Biochemist: This site mixes oily and aromatic side chains with charged ones, so a binder has to cover the greasy parts without stranding a charge away from water. The target is ribosomal RNA large subunit methyltransferase H, and the binder is a 93-residue minibinder.

Target sequence: MRILLIAVDKLRQPFFQDACALYVRRLRPYYTIATAEVKAAVGGGAASTEAESILKRAAGSLLWAVDGSGRQLSSHDFAAKISAAEAAGTTSLALAVGGARGLHPSVIARADFRWCLSALTFPHEMARLIVWEQLYRAAKINHGEPYHR

Starting binder: QSFESLPRRDPRSESSRAKLREYQAMKQQLRQIFQEWAQQRRAQRRRARRSGRSGRRRRRILRALEEEDEEDEQILRELEQLFVRRVERALSQ

This is the structural model for those sequences.
């Protein structure tokens, strides 16, 4: 299965760049990994332009939106959801992560699943790291492997 | 290797201390998220034990929840090691 992370803006912080790269490398044995970074919108109407770019990149993929209104999952329930998508014949899974202002409502409305990472508020770069780490954790669970090798 | 042992007047020392403060803030935030998840797992363990059933499925659930606790602590250690290596590279110029 292909996994596409669609994220608003670039990673700015060197720590998040390194940490995300670590988990992307660890995921390569399990999935075809791709990242699409869309430009952060400036001004009020620009949020719909972000949404259009996200939805264009997600075309043909099963779409999960990372959003605080979504459902929280345990790591095992998330792993089971990935496995169920594969069993249903999904060839491309897209995960959308918003910028500092979150995802536009049109992306959330269009998503096949809304995923809440935590009840807490945190920076969007932290959200990207958590998504990559949870995908790696799910891969290890689904393959019956210990987390670290 | 403690980053706080660096000289205060070195410009690289001041930049590294700013990065350390940013890292500590990010680590604290990630730890708070993991603490919330651990509370949810504790509730799940209590429910699994209160089912009054001993069985293969119950044992798998309890083992899986224990593994997630261990994984969170391992993630924090790995991210700390990654940060330390980045600081060491910056100071070795």
């Amino acid at each position: 299965m292909r996994i596409l992370l669609i994220a608003v803006d670039k990673l700015r912080q060197p720590f998040f760049q390194d940490a995300c790269a670590l988990y992307v490398r660890r995921l390569r044995p399990y999935y075809t990994i791709a990242t699409a970074e869309v430009k952060a919108a400036v001004g009020g109407g620009a949020a719909s332009t972000e949404a259009e770019s996200i939805l264009k990149r997600a075309a043909g993929s099963l779409l999960w939106a990372v959003d605080g209104s979504g459902r929280q999952l345990s790591s095992h329930d998330f792993a089971a959801k990935i496995s169920a998508a594969e069993a249903a014949g999904t060839t491309s899974l897209a995960l959308a992560v918003g910028g500092a202002r979150g995802l536009h409502p049109s992306v959330i409305a269009r998503a096949d699943f809304r995923w809440c990472l935590s009840a807490l508020t945190f920076p969007h770069e932290m959200a990207r790291l958590i998504v990559w780490e949870q995908l790696y954790r799910a891969a290890k669970i689904n393959h019956g492997e210990p987390y670290h090798r | 290797q403690s980053f706080e042992s660096l000289p205060r007047r070195d410009p690289r020392s001041e930049s590294s201390r700013a990065k350390l403060r940013e890292y500590q803030a990010m680590k604290q935030q990630l730890r708070q998220i993991f603490q919330e998840w651990a509370q949810q797992r504790r509730a799940q363990r209590r429910r699994a034990r209160r089912s009054g059933r001993s069985g293969r499925r119950r044992r798998r659930i309890l083992r899986a929840l224990e593994e997630e606790d261990e994984e969170d602590e391992q993630i924090l250690r790995e991210l700390e090691q990654l940060f330390v290596r980045r600081v060491e590279r910056a100071l070795s110029q």

Structural biologist: The binder meets the site with two helices. Every structure and binding outcome here is predicted from modeled complexes, and none is measured.

Biochemist: The first round is Glu71Met, in the binder's second helix. The glutamate packs on target Arg137 and Tyr147 and forms a salt bridge with that arginine. Is the prediction an improvement or a regression?

Structural biologist: An improvement, so this becomes the incumbent, the design that further substitutions build on. Methionine gives up the salt bridge but keeps both packing partners and adds target Ile141. Nonpolar coverage seems to be worth more here than the charge pair.

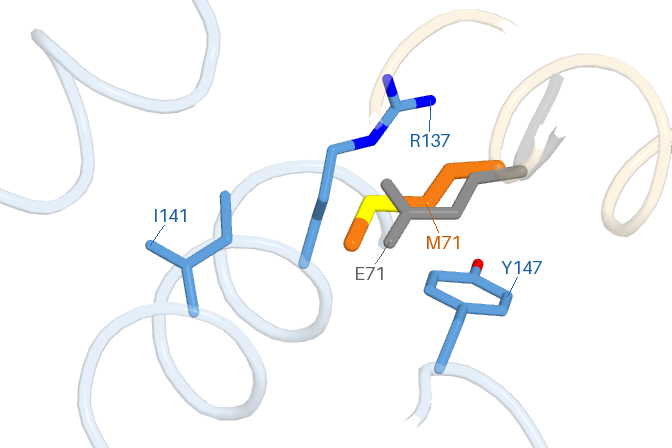
Glu71Met beside target Arg137, Ile141 and Tyr147, with the old side chain in gray, the new one in orange and target residues in blue. Here and below, any dashes link polar atoms that lie close in one sampled model; the discussion ignores those that don't recur across predictions.

Biochemist: Binder Arg86, farther along that helix, packs on target Pro14 and pairs with Asp18. Where does Arg86His stand against the incumbent?

Structural biologist: Ahead in predicted binding, and it is carried forward. Histidine hydrogen-bonds to target Asp18 and packs on Pro14, Phe15 and Asp18. Its compact ring probably fits this surface while still offering the aspartate a polar partner.

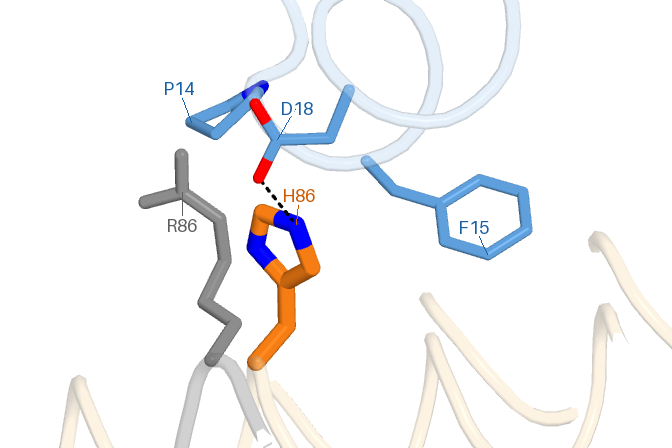
Arg86His with target Pro14, Phe15 and Asp18.

Biochemist: Binder Met71 rests on target Arg137, Ile141 and Tyr147. Briefly, Met71Glu and binding?

Structural biologist: It is predicted to impair it severely, so methionine stays. The salt bridge returns and the Ile141 contact goes, which supports the idea that this spot prefers a hydrophobic side chain.

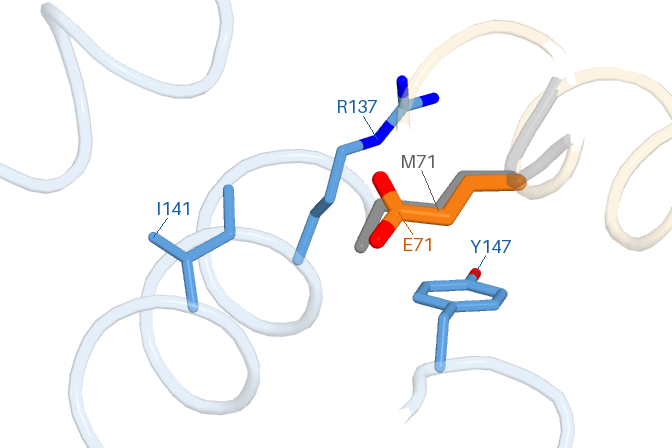
Met71Glu with target Arg137, Ile141 and Tyr147.

Biochemist: In the first helix, binder Gln29 packs on target Pro123 and Met126. Is Gln29Ile a gain or a loss?

Structural biologist: Neither; it is predicted to perform on par, and glutamine stays. Isoleucine adds target Phe122 to those partners, but an extra contact need not bring a benefit.

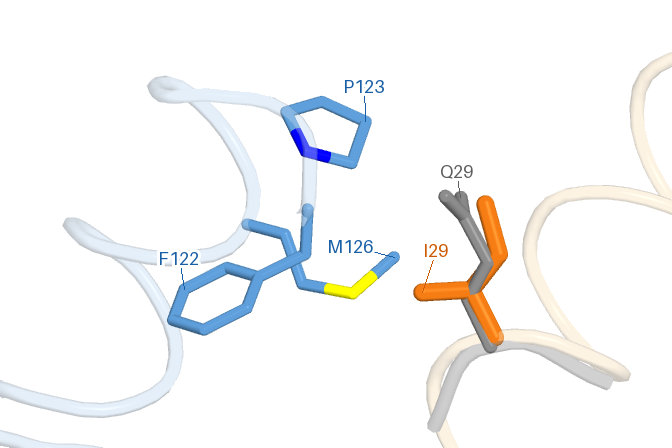
Gln29Ile with target Phe122, Pro123 and Met126.

Biochemist: Binder Leu79, in the second helix, lies against target Phe15 and Leu129. Where does Leu79Val place?

Structural biologist: Behind the incumbent in the predictions. Valine still touches Phe15 but loses Leu129. It is hydrophobic too, so the likely trouble is its shorter reach.

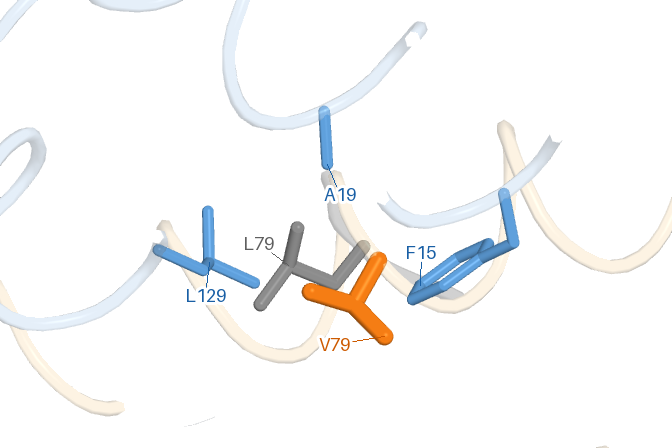
Leu79Val with target Phe15, Ala19 and Leu129.

Biochemist: What does Met71Gln do to binding, with the methionine lying across target Arg137, Ile141 and Tyr147?

Structural biologist: It impairs predicted binding. Glutamine keeps Arg137 and Tyr147 but, like glutamate, misses Ile141. Since it is neutral and about as long as methionine, this suggests that nonpolar character matters beyond simply removing the charge.

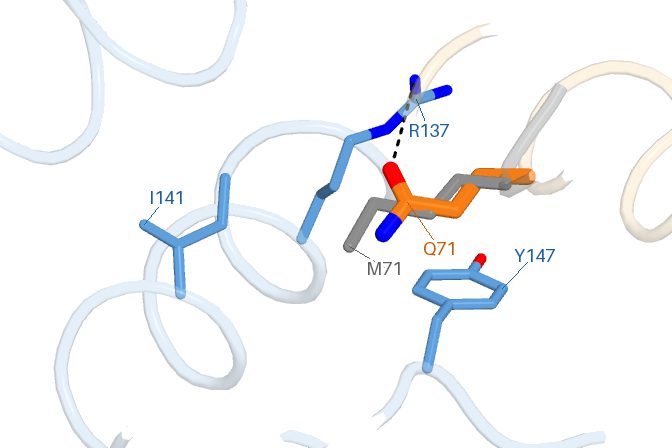
Met71Gln with target Arg137, Ile141 and Tyr147.

Biochemist: Binder His86 packs on target Pro14, Phe15 and Asp18 and hydrogen-bonds to the aspartate. Is His86Lys an improvement or a regression?

Structural biologist: A predicted regression. Lysine forms a salt bridge with Asp18 but loses Pro14 and Phe15. Both arginine and lysine offer that charge pair and both trail histidine, so the ring's broader packing probably makes the difference.

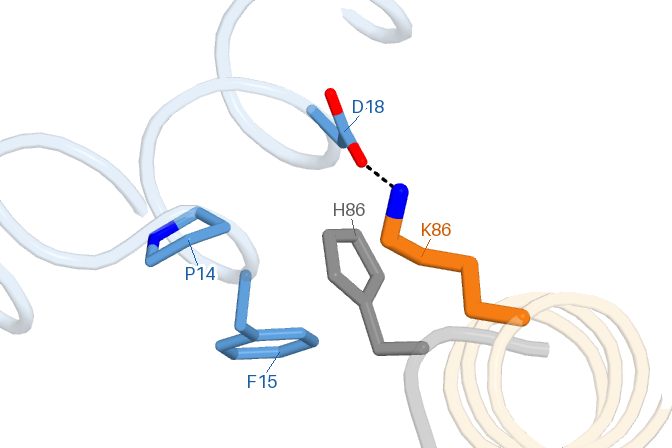
His86Lys with target Pro14, Phe15 and Asp18.

Biochemist: Binder Glu22, in the first helix, hydrogen-bonds to Gln13 in a target loop. How does Glu22Tyr compare with the incumbent?

Structural biologist: They are level in predicted binding, and glutamate stays. Tyrosine packs on Gln13 in place of the hydrogen bond, while binder Met26 loses its touch on that residue. The changes may cancel or may simply matter little.

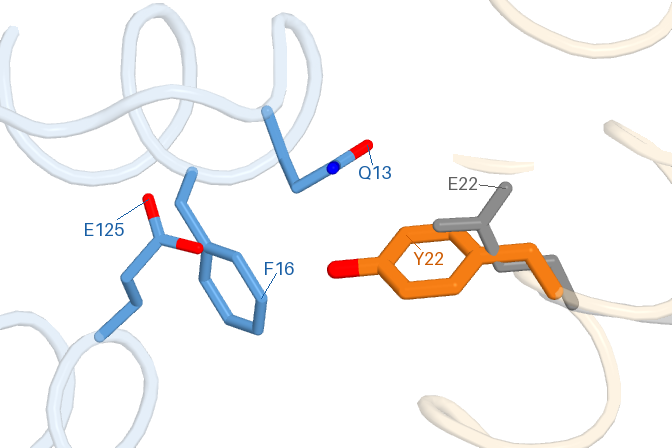
Glu22Tyr with target Gln13, Phe16 and Glu125.

Biochemist: Binder Arg89, near the end of the second helix, only grazes target Asp18. Any effect from Arg89Asn?

Structural biologist: Essentially none is predicted, so it is not adopted. Asparagine makes no lasting contact with the target, and the arginine presumably contributes little.

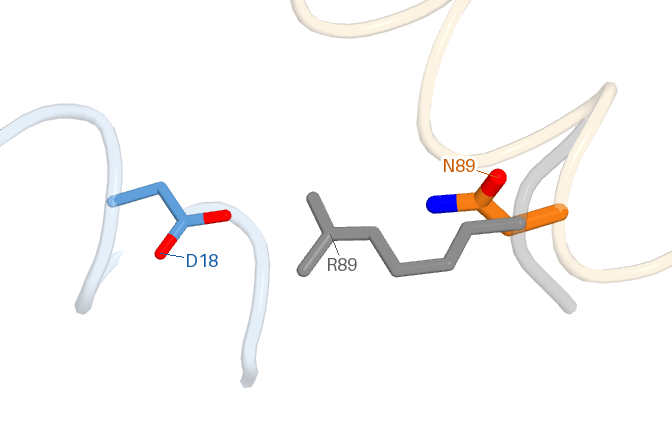
Arg89Asn with target Asp18.

Biochemist: This round combines Gln44Ser and Leu79Arg. Binder Gln44, in the first helix, brushes target Ser74, and Leu79 packs on target Phe15 and Leu129. Better or worse?

Structural biologist: Far worse in the prediction, with no reliable binding arrangement from which to read new contacts. Forcing a charge into leucine's hydrophobic surroundings is a plausible cause, but the two substitutions are not separated.

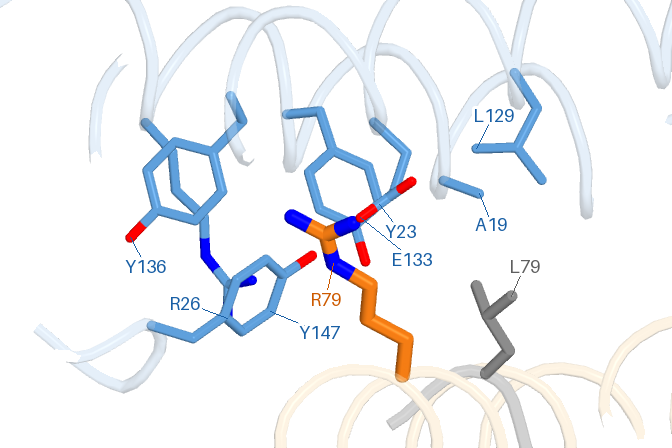
Leu79Arg, laid onto the earlier design's pose, with target Ala19, Tyr23, Arg26, Leu129, Glu133, Tyr136 and Tyr147.

Biochemist: Where does Leu79Asn stand, replacing that same leucine against target Phe15 and Leu129?

Structural biologist: Behind the incumbent, as modeled. Like valine, asparagine holds Phe15 and loses Leu129. One is oily and the other polar, so the shared failure to pack on Leu129 is the simplest explanation.

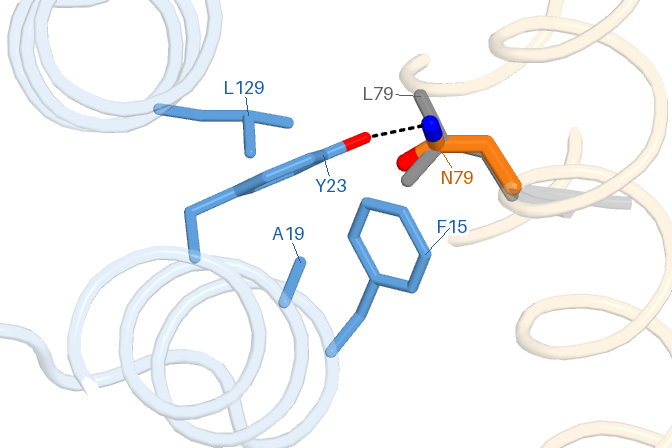
Leu79Asn with target Phe15, Ala19, Tyr23 and Leu129.

Biochemist: Now Ala64Lys with Phe83Leu, both in the second helix. Binder Ala64 touches target His76, and Phe83 touches target Phe15. What happens to binding?

Structural biologist: It is predicted to improve, and both enter the incumbent. Lys64 still packs on His76 and Leu83 on Phe15. Elsewhere, binder Glu36 and Gln40 gain packing on target Ala119 and Gln72, respectively, while binder Ile33 loses target Ile130. These shifts do not clearly explain the gain, and neither substitution can be credited alone.

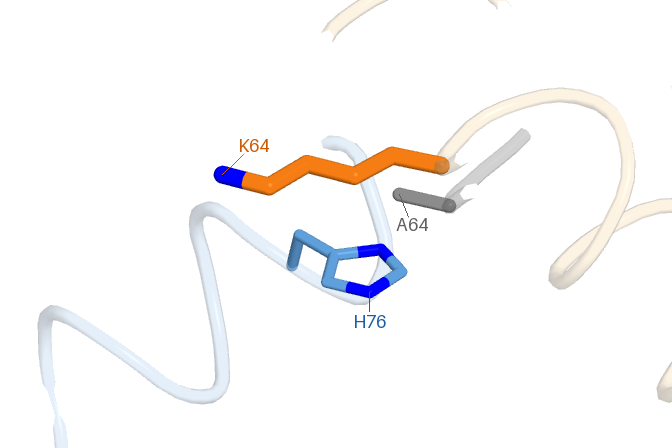
Ala64Lys with target His76.

Biochemist: Binder Asp72, in the second helix, forms a salt bridge with target Arg137. Is Asp72Ser an improvement or a regression?

Structural biologist: A large predicted regression, and the binder no longer settles into a trustworthy pose. Serine is short and uncharged, so it probably leaves Arg137 without its partner. With methionine at position 71, the neighboring acid is no longer there to compensate.

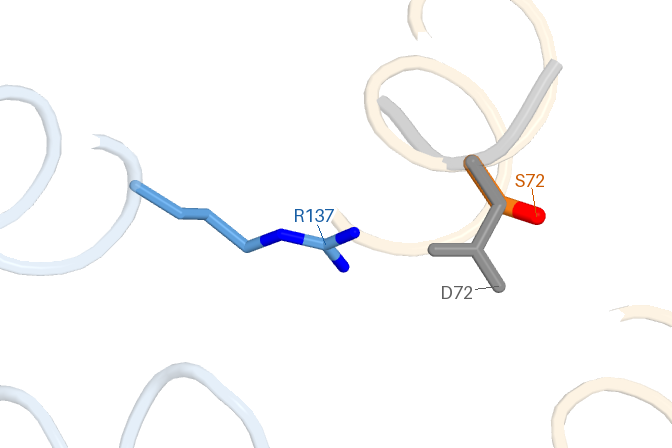
Asp72Ser, laid onto the earlier design's pose, with target Arg137.

Biochemist: Binder Met26, in the first helix, packs on target Gln13, Phe15 and Phe16, and Leu79 now rests on target Leu129. Where does Met26Tyr with Leu79Thr stand?

Structural biologist: Behind the incumbent in predicted binding. Tyr26 keeps the phenylalanines but loses Gln13, and Thr79 touches Phe15 instead of Leu129. That echoes valine and asparagine at position 79, though the tyrosine may share the responsibility.

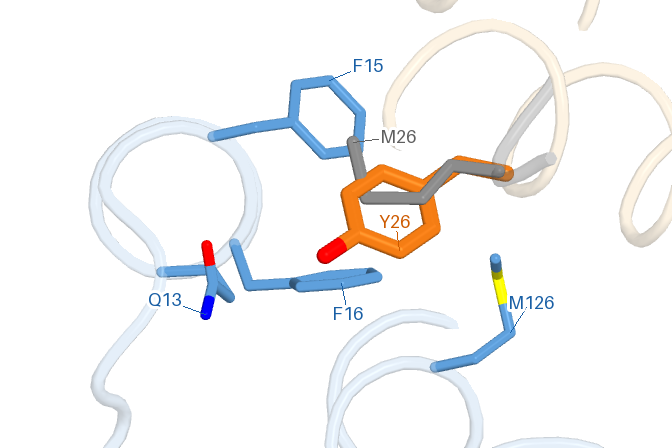
Met26Tyr with target Gln13, Phe15, Phe16 and Met126.

Biochemist: In the incumbent, binder Gln29 touches target Phe122, Pro123 and Met126. Briefly, Gln29Met and binding?

Structural biologist: No real effect is predicted, and glutamine stays. Methionine has the same partners. Taken with isoleucine, this suggests a tolerant position where added hydrophobicity earns little.

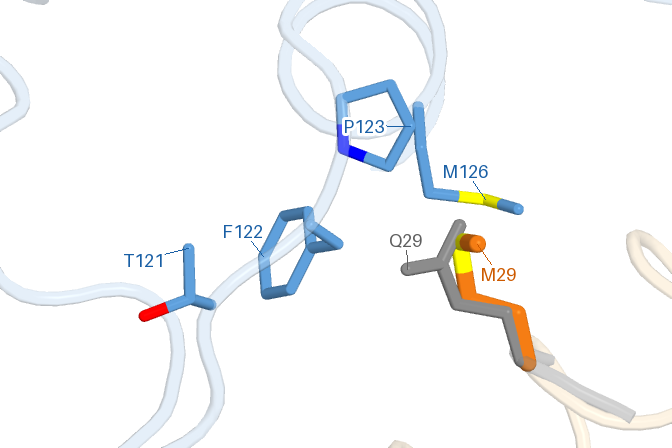
Gln29Met with target Thr121, Phe122, Pro123 and Met126.

Biochemist: Is Met26Gln a gain or a loss, given the methionine's packing on target Gln13, Phe15 and Phe16?

Structural biologist: Neither; the prediction is on par, and methionine stays. Glutamine loses Gln13 but keeps both phenylalanines, so the Gln13 contact looks dispensable. The same exchange is unfavorable at position 71, which shows how much the surroundings matter.

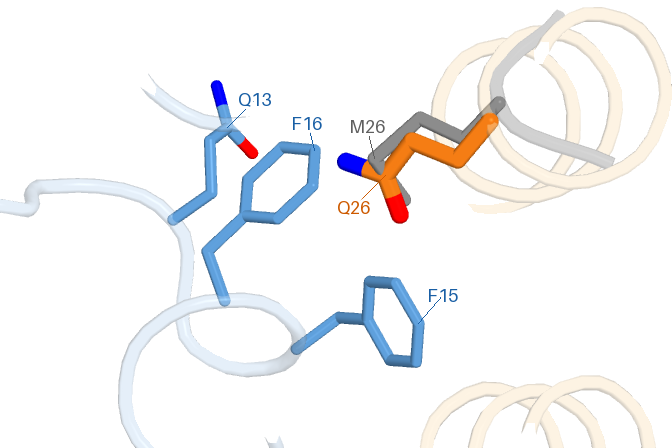
Met26Gln with target Gln13, Phe15 and Phe16.

Biochemist: Binder Gln74, in the second helix, packs on target Tyr147. How does Gln74Ala rank?

Structural biologist: Level with the incumbent in the predictions, and it is not kept. Alanine loses Tyr147 and only skims target His148. Binder Met71 and Ile75 also pack on that tyrosine, which may make the glutamine redundant.

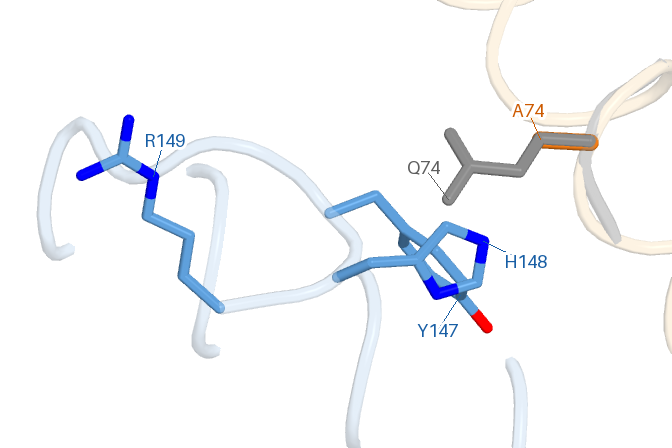
Gln74Ala with target Tyr147, His148 and Arg149.

Biochemist: Which design is best overall?

Structural biologist: The one carrying Ala64Lys, Glu71Met, Phe83Leu and Arg86His. It is predicted to bind far better than the starting design, and its interface is modeled with confidence.

Final binder: QSFESLPRRDPRSESSRAKLREYQAMKQQLRQIFQEWAQQRRAQRRRARRSGRSGRRRRRILRKLEEEDEMDEQILRELEQLLVRHVERALSQ

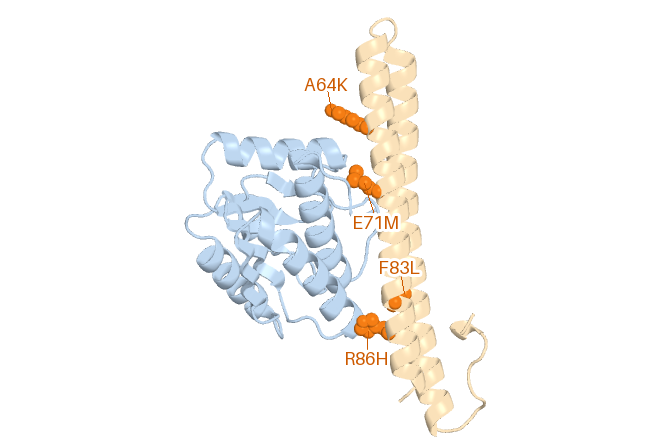
The whole final complex, with the target in pale blue, the binder in pale orange and side chains that differ from the start as orange spheres.

Biochemist: So what does this target want from a binder?

Structural biologist: The predictions favor a division of labor along the binder's second helix. Position 71 suits a long nonpolar side chain, methionine, that reaches target Ile141, while Asp72 supplies the charge for target Arg137. Position 79 suits leucine against target Leu129, and position 86 suits histidine, which both packs on target Pro14 and Phe15 and hydrogen-bonds to Asp18. Lys64 and Leu83 are favored as a pair.

Other modeled contacts go untested. Binder Leu30, Ile33 and Trp37 cover target Phe122, Met126 and Ile130 between them. Binder Glu36 hydrogen-bonds to target Gln72 and Ser118, Glu68 hydrogen-bonds to target His76, and Glu78 pairs with target Arg26. Binder positions 22, 26, 29, 74 and 89 tolerate the single substitutions tried.

The predictions argue against polar side chains at binder position 71, losing the acid at 72, shorter or polar replacements at 79, and long basic side chains at 86. They favor keeping the salt bridge from Asp72, but choosing broader packing over a salt bridge at 71 and 86.